# Refining a minibinder against a Frondihabitans immunity protein

The target is immunity protein 8 of a polymorphic toxin system from an unclassified Frondihabitans, possibly a single domain of it: MTSQWTVQRFFDEIVPSAVLPAIATLLTPSERASVRIRIVDWEGADVSGETPIGENELMLEVTVLGEACGQYLFAPESVEEFERRFYNGLQDFISESTFGWGQLRGPVLPLSLDES

The starting design is a 69-residue minibinder: SKTLLREFFREVARNFPERSSSEVRMLNLIREVYRTTGDETIVKPLMSEFIEVASELKRRREERRRRRQ

Folding the sequences together gives this model.
Amino acid sequence: MTSQWTVQRFFDEIVPSAVLPAIATLLTPSERASVRIRIVDWEGADVSGETPIGENELMLEVTVLGEACGQYLFAPESVEEFERRFYNGLQDFISESTFGWGQLRGPVLPLSLDES
Amino acid sequence: SKTLLREFFREVARNFPERSSSEVRMLNLIREVYRTTGDETIVKPLMSEFIEVASELKRRREERRRRRQ
């Protein structure tokens, strides 16, 4: 199998396995109901499902209660590395958001550098 | 061929892969100002301001994550 991910494949496989579980863990039901998920290019435009993820400028944008956070997508990053990065990023986003200011929600995960 | 704006977003993606709502709004502002004016002299100060804010937020996230460990 090639190591190349497309936007469609990312939505089909990675969003359900990494993104939605983090959202379910870290957000309340009302916050979760407001969630919108997009992948955008450097101009902020939606991209086709066949677009390769290997572009350095593609960003996963997650909006919660009208506030957005983003995670740039990198070709060499493994799914496990992305999962940890997204979880940690969502945790920090919540603590920086108006709706979750100062809160640390959910379990603390080890930084990906300590994988063994 | 690359433009000033695309090179800026490449730098942002490489150095600041995570962003808060305020940073997303700043990037959207930068895009909109460039789209409407085409004027690099107006956009460059906004780019610099973003880098300063993003650098500080990155530092705070790293410190916060270290304290959690």
């Amino acid at each position: 199998m090639t190591s190349q991910w497309t936007v469609q494949r990312f939505f089909d496989e990675i969003v359900p396995s990494a993104v939605l579980p983090a959202i379910a863990t870290l957000l309340t039901p009302s916050e979760r109901a407001s969630v919108r998920i997009r992948i955008v290019d450097w101009e902020g435009a939606d991209v086709s499902g066949e677009t390769p993820i290997g572009e350095n400028e593609l960003m996963l944008e997650v909006t919660v209660l009208g506030e957005a956070c983003g995670q740039y997508l990198f070709a060499p990053e493994s799914v496990e590395e992305f999962e940890r990065r997204f979880y940690n990023g969502l945790q920090d986003f919540i603590s920086e958001s108006t709706f979750g200011w100062g809160q640390l929600r959910g379990p603390v995960l080890p930084l990906s550098l300590d994988e063994s | 061929s690359k433009t000033l704006l695309r090179e800026f977003f490449r730098e942002v993606a490489r150095n600041f892969p995570e962003r808060s709502s305020s940073e997303v709004r700043m990037l959207n502002l930068i895009r909109e100002v460039y789209r409407t004016t085409g004027d690099e002299t107006i956009v460059k100060p906004l780019m610099s301001e973003f880098i300063e804010v993003a650098s500080e937020l990155k530092r705070r996230r790293e410190e916060r994550r270290r304290r959690r460990q």

The site has three parts. Binder helix 1 lies against target W42 and E57. The following loop and the start of helix 2 run along the target strand from E67 to Y72. The arginines of helix 3 face a target helix bearing acidic D92 and E96, with nonpolar L104 and V108 nearby.

All structures and binding effects here are computed, not measured.

## The target strand and W42

Round 1 changes P to L at position 17 and V to L at position 24, and the predicted complex is far weaker. In the starting design, loop residue P17 makes a backbone hydrogen bond with target Y72, and V24 in helix 2 rests on target A68 and C69. The variant has no reliable pose. Leucine may crowd the strand, but neither substitution is tested alone.

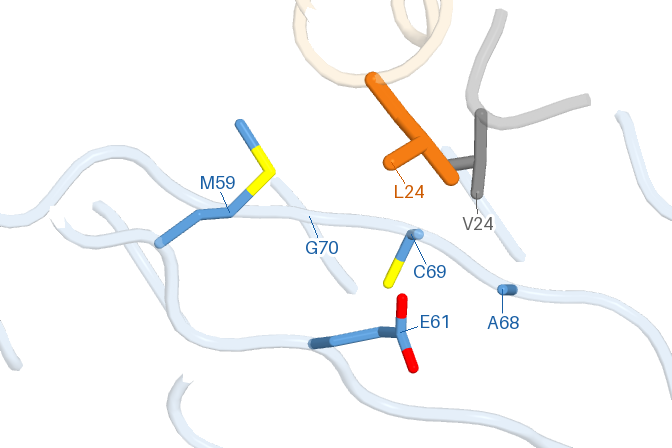
V to L at position 24, with the old side chain gray, the new one orange, and target residues including A68 and C69 blue. Throughout, dashed lines are the polar contacts of just the one model drawn; the text counts only contacts that most of the models share.

Round 2 introduces L to R at position 5, F to Y at 9, F to N at 16 and R to H at 31, a large predicted setback for binding. Binder L5 and F9 originally lie against target W42, whose backbone accepts a hydrogen bond from binder R31. The new contacts are uncertain, but more polar side chains may cover this tryptophan poorly.

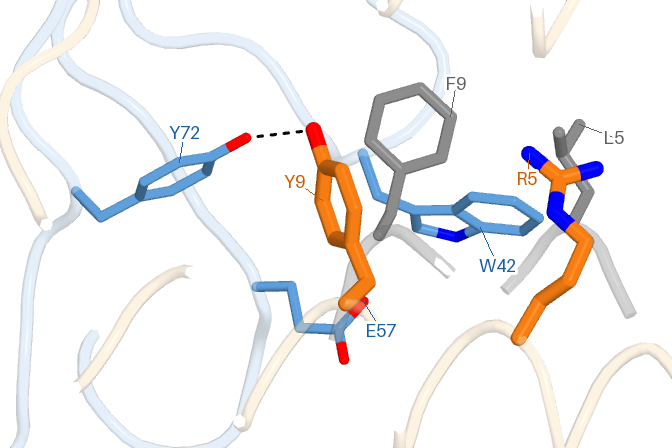
F to Y at position 9 and L to R at 5, near target W42, E57 and Y72.

## The acidic helix, the strand and E57

Round 3 tests R to H at position 61 and R to I at 68, and the computed result is a loss relative to the starting design. These helix 3 arginines form salt bridges with target E96 and D92, respectively. The variant cannot be placed with confidence, though removing positive charge opposite an acidic surface is a likely cost.

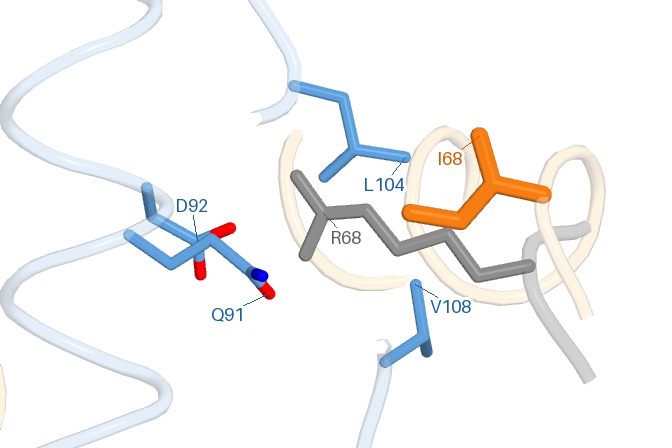
R to I at position 68, near target D92, L104 and V108.

In round 4, A to F at position 13 and V to F at 24 have a strongly unfavorable predicted effect. Binder A13 in helix 1 sits against target Y72, and binder V24 against the same strand. No dependable pose emerges, perhaps because the two rings need more room than these positions offer.

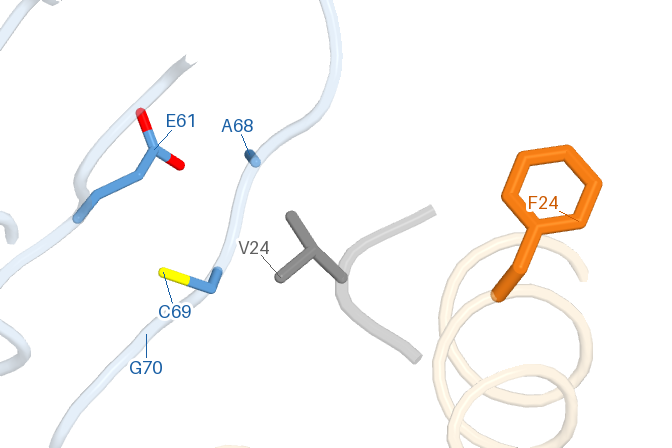
V to F at position 24, overlaid on the earlier pose beside target A68 and C69.

After round 5, V to K at position 24 and R to Y at 61, the modelled interface is plausibly far less stable. Lysine brings a charge where valine touches target A68 and C69, and tyrosine cannot keep the salt bridge to target E96. Either could matter, and the variant's placement is too uncertain to say.

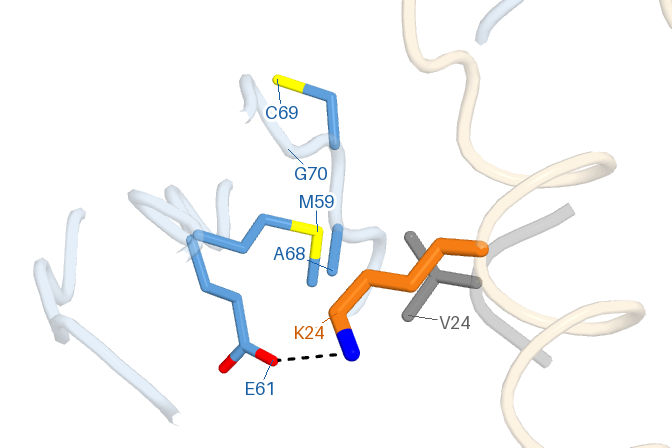
V to K at position 24, near target E61, A68 and C69.

When round 6 introduces R to E at position 6 and R to P at 64, the predicted complex is much weaker. Binder R6 pairs with target E57, and binder R64 with target D92 and E96. The new arrangement is unresolved, but glutamate probably repels E57, while proline removes a charge and may distort helix 3.

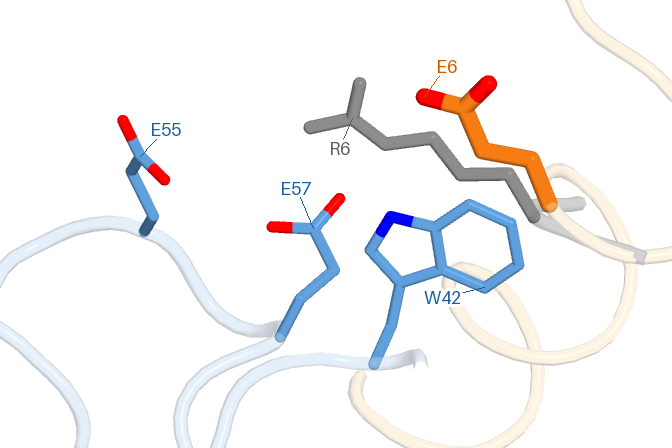
R to E at position 6, near target W42, E55 and E57.

## The end of helix 1 and the binder loop

Round 7 brings in A to W at position 13 and R to S at 19, a major setback for predicted binding. Binder R19 lies across target M59, G70 and Y72, a surface serine is too short to cover. Tryptophan may also crowd target Y72, where alanine fits. Without a trustworthy pose, both ideas remain inferences.

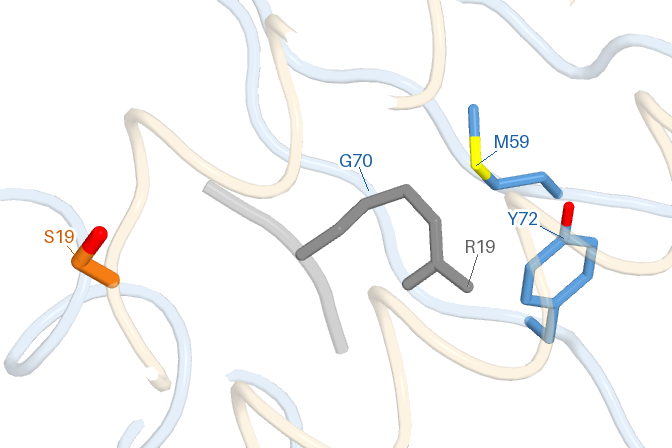
R to S at position 19, overlaid on the earlier pose beside target M59, G70 and Y72.

Round 8 examines A to G at position 13 and E to D at 18, and the computed result is a large gain over the starting design. Binder E18 touches target Q71 but sits near the like charge of target D92. The shorter aspartate keeps the Q71 contact and forms a salt bridge with target R85, while glycine only grazes target Y72 and F74.

Elsewhere, binder S20 gains contact with target F93 and a hydrogen bond to E96. Binder R19 stops resting on target G70, and binder R68 loses its bridge to D92. Trading repulsion for attraction plausibly helps, and glycine may let the loop settle, but their shares cannot be separated. Both substitutions are carried forward.

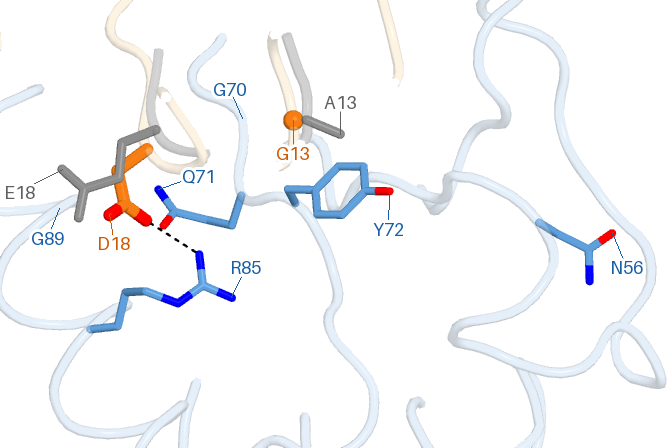
E to D at position 18 and A to G at 13, near target Q71, Y72 and R85.

In round 9, P to L at position 17 and D to Y at 18 are predicted to be highly unfavorable against this new best. Leucine keeps the backbone bond to target Y72, and tyrosine reaches target C69, Q71, G89, D92 and F93. However, the salt bridge to target R85 disappears, as do the contacts of binder S20. The added surface apparently does not repay those losses.

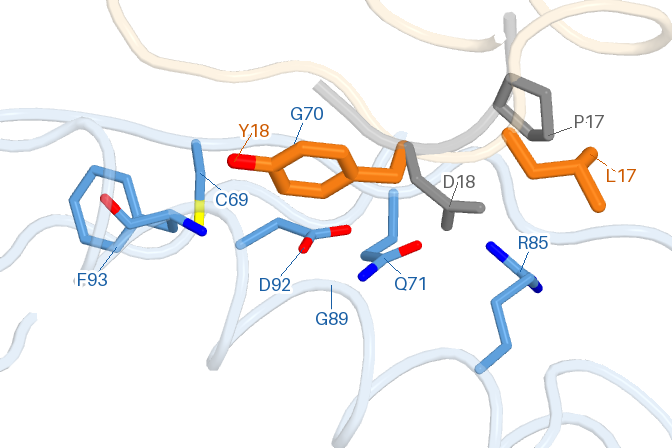
D to Y at position 18 and P to L at 17, near target Q71, R85 and F93.

## The loop and its flanking helices

Round 10 changes G to Y at position 13, S to N at 21, R to L at 65 and R to Y at 68, leaving a modelled interface that is plausibly much less stable. Binder S21 hydrogen-bonds to target E67 and A68, and binder R65 bridges to target D92. No clear pose remains. Leucine cannot supply that bridge, and a ring at position 13 is again suspect.

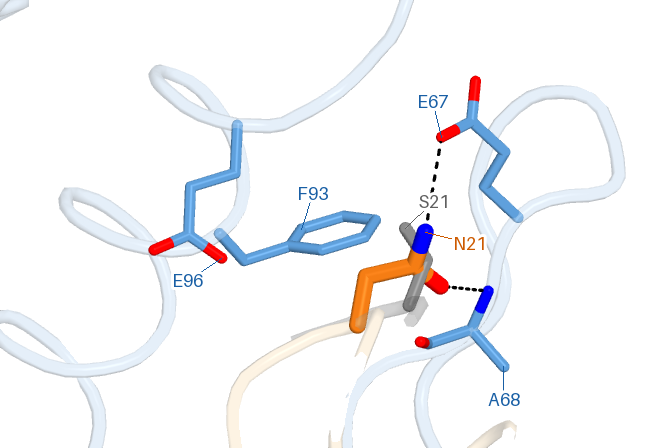
S to N at position 21, near target E67, A68 and F93.

Round 11 makes R to E at position 10, R to K at 19, R to Q at 64 and R to H at 68, and the predicted complex is far weaker. Binder R10 pairs with target E57, and binder R64 with target D92 and E96. The new contacts are unknown, but reversing one charge and removing the other could loosen both helices.

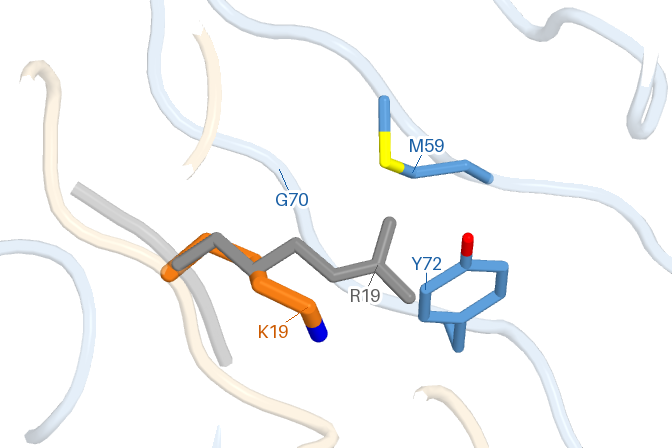
R to K at position 19, near target M59, G70 and Y72.

Introduced together in round 12, L to E at position 5, P to Q at 17, R to N at 19 and R to H at 68 are roughly neutral for predicted binding. Binder E5 still touches target W42, and binder H68 still meets target L104 and V108. In the loop, Q17 and N19 keep the backbone bonds to target Y72 and G70, and N19 exchanges contact with target M59 for a hydrogen bond to Y72. Preserved backbone pairing may explain the tolerance. The round 8 design remains the best so far.

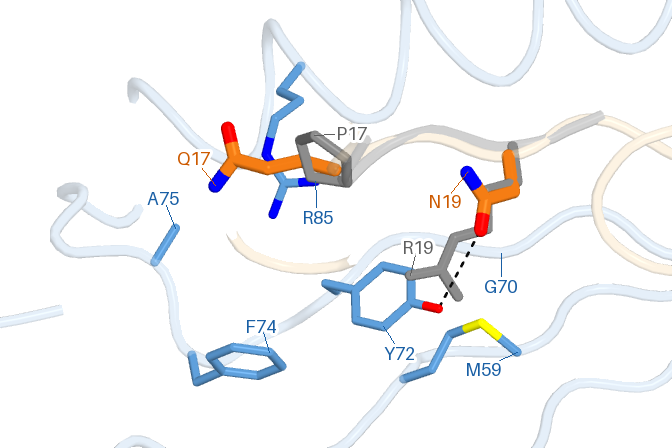
P to Q at position 17 and R to N at 19, near target G70, Y72 and R85.

Round 13 tests R to Y at position 61 and R to H at 65, and the computed result is a large loss relative to the best design so far. The arginines bridge to target E96 and D92, whereas tyrosine is uncharged and histidine mostly so. The variant finds no convincing pose, consistent with this patch needing positive partners.

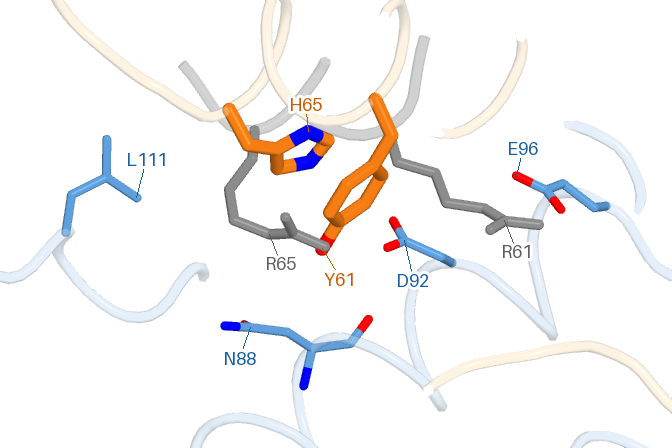
R to H at position 65 and R to Y at 61, overlaid on the earlier pose beside target D92 and E96.

In round 14, R to K at position 10, D to P at 18, S to D at 20 and R to S at 64 have a very unfavorable predicted effect. Proline cannot pair with target R85, and serine cannot replace the salt bridges of binder R64. Aspartate at 20 would put a negative charge beside target E96. Any of these could contribute, as the new geometry is unsettled.

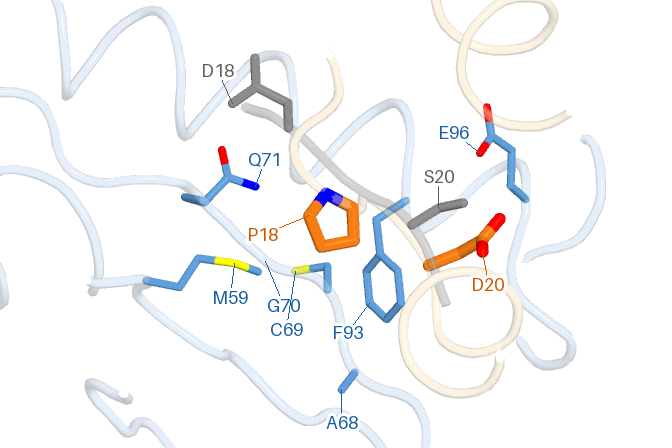
D to P at position 18 and S to D at 20, overlaid on the earlier pose beside target Q71, F93 and E96.

After round 15, R to L at position 19, L to E at 29, R to K at 35 and R to W at 68, the modelled interface is plausibly more stable. Binder R68, already without its salt bridge, rests on target L104 and V108. Tryptophan keeps those contacts and extends to target Q91 and S95, so its broad ring may suit this partly nonpolar patch.

Binder L19 loses contact with target M59 but keeps the backbone bond to G70, and positions 29 and 35 in helix 2 make no lasting target contact. Binder V12 also gains contact with target Y72, and the P17 backbone bonds to target R85. No substitution is isolated, and all four are carried forward.

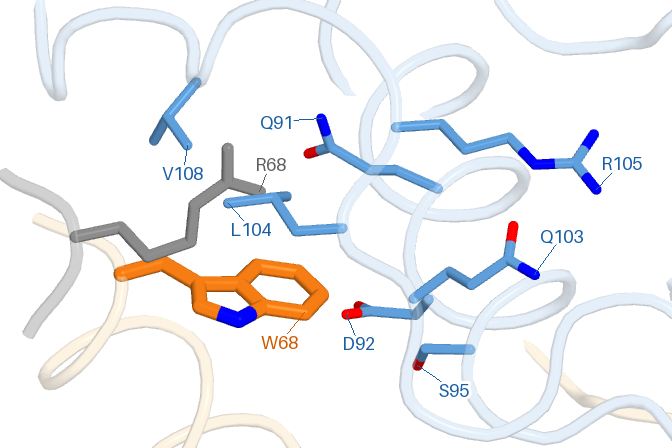
R to W at position 68, near target Q91, S95, L104 and V108.

When round 16 introduces F to Y at position 9, R to A at 10, L to F at 27 and R to M at 65, the predicted complex is weaker. Tyrosine adds hydrogen bonds to the backbone of target V40 and M59, while position 27 only brushes the target either way. Alanine and methionine give up the salt bridges to target E57 and D92, and binder S20 loses its bond to target E96. These losses seem to outweigh the additions.

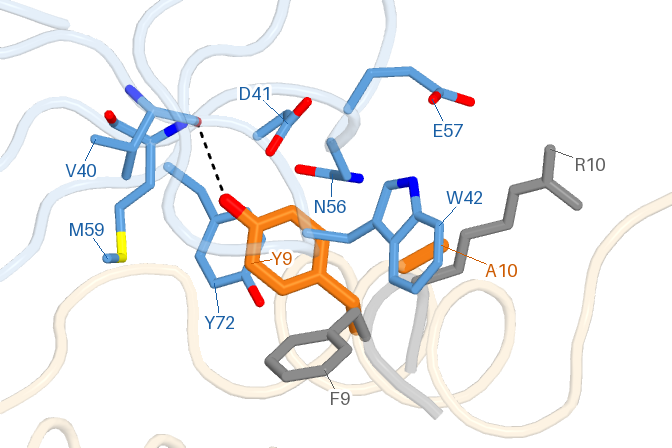
F to Y at position 9 and R to A at 10, near target V40, W42, E57 and M59.

## The whole interface

The best design overall comes from round 15 and is predicted to bind far better than the start. It carries G13, D18, L19, E29, K35 and W68: SKTLLREFFREVGRNFPDLSSSEVRMLNEIREVYKTTGDETIVKPLMSEFIEVASELKRRREERRRRWQ

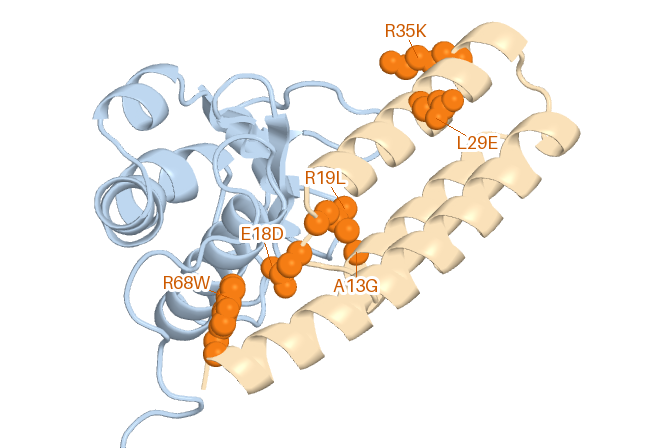
The final complex, with the target pale blue, the binder pale orange and side chains that differ from the start as orange spheres.

Because substitutions always come in groups, preferences at single positions are inferences. On helix 1, the predictions favor F9 against target W42, with arginines at 6 and 10 facing target E57. Along the target strand, they favor intact backbone pairing from binder positions 17, 19 and 21, glycine at 13 and a compact valine at 24. Binder D18 suits target R85, and binder S20 suits target E96.

On helix 3, the predictions favor arginines at 61, 64 and 65 opposite target D92 and E96, and tryptophan at 68 over target L104 and V108. They disfavor bulky side chains at 13 and 24, acids at 6, 10 or 20, and extra contact gained at the expense of those salt bridges.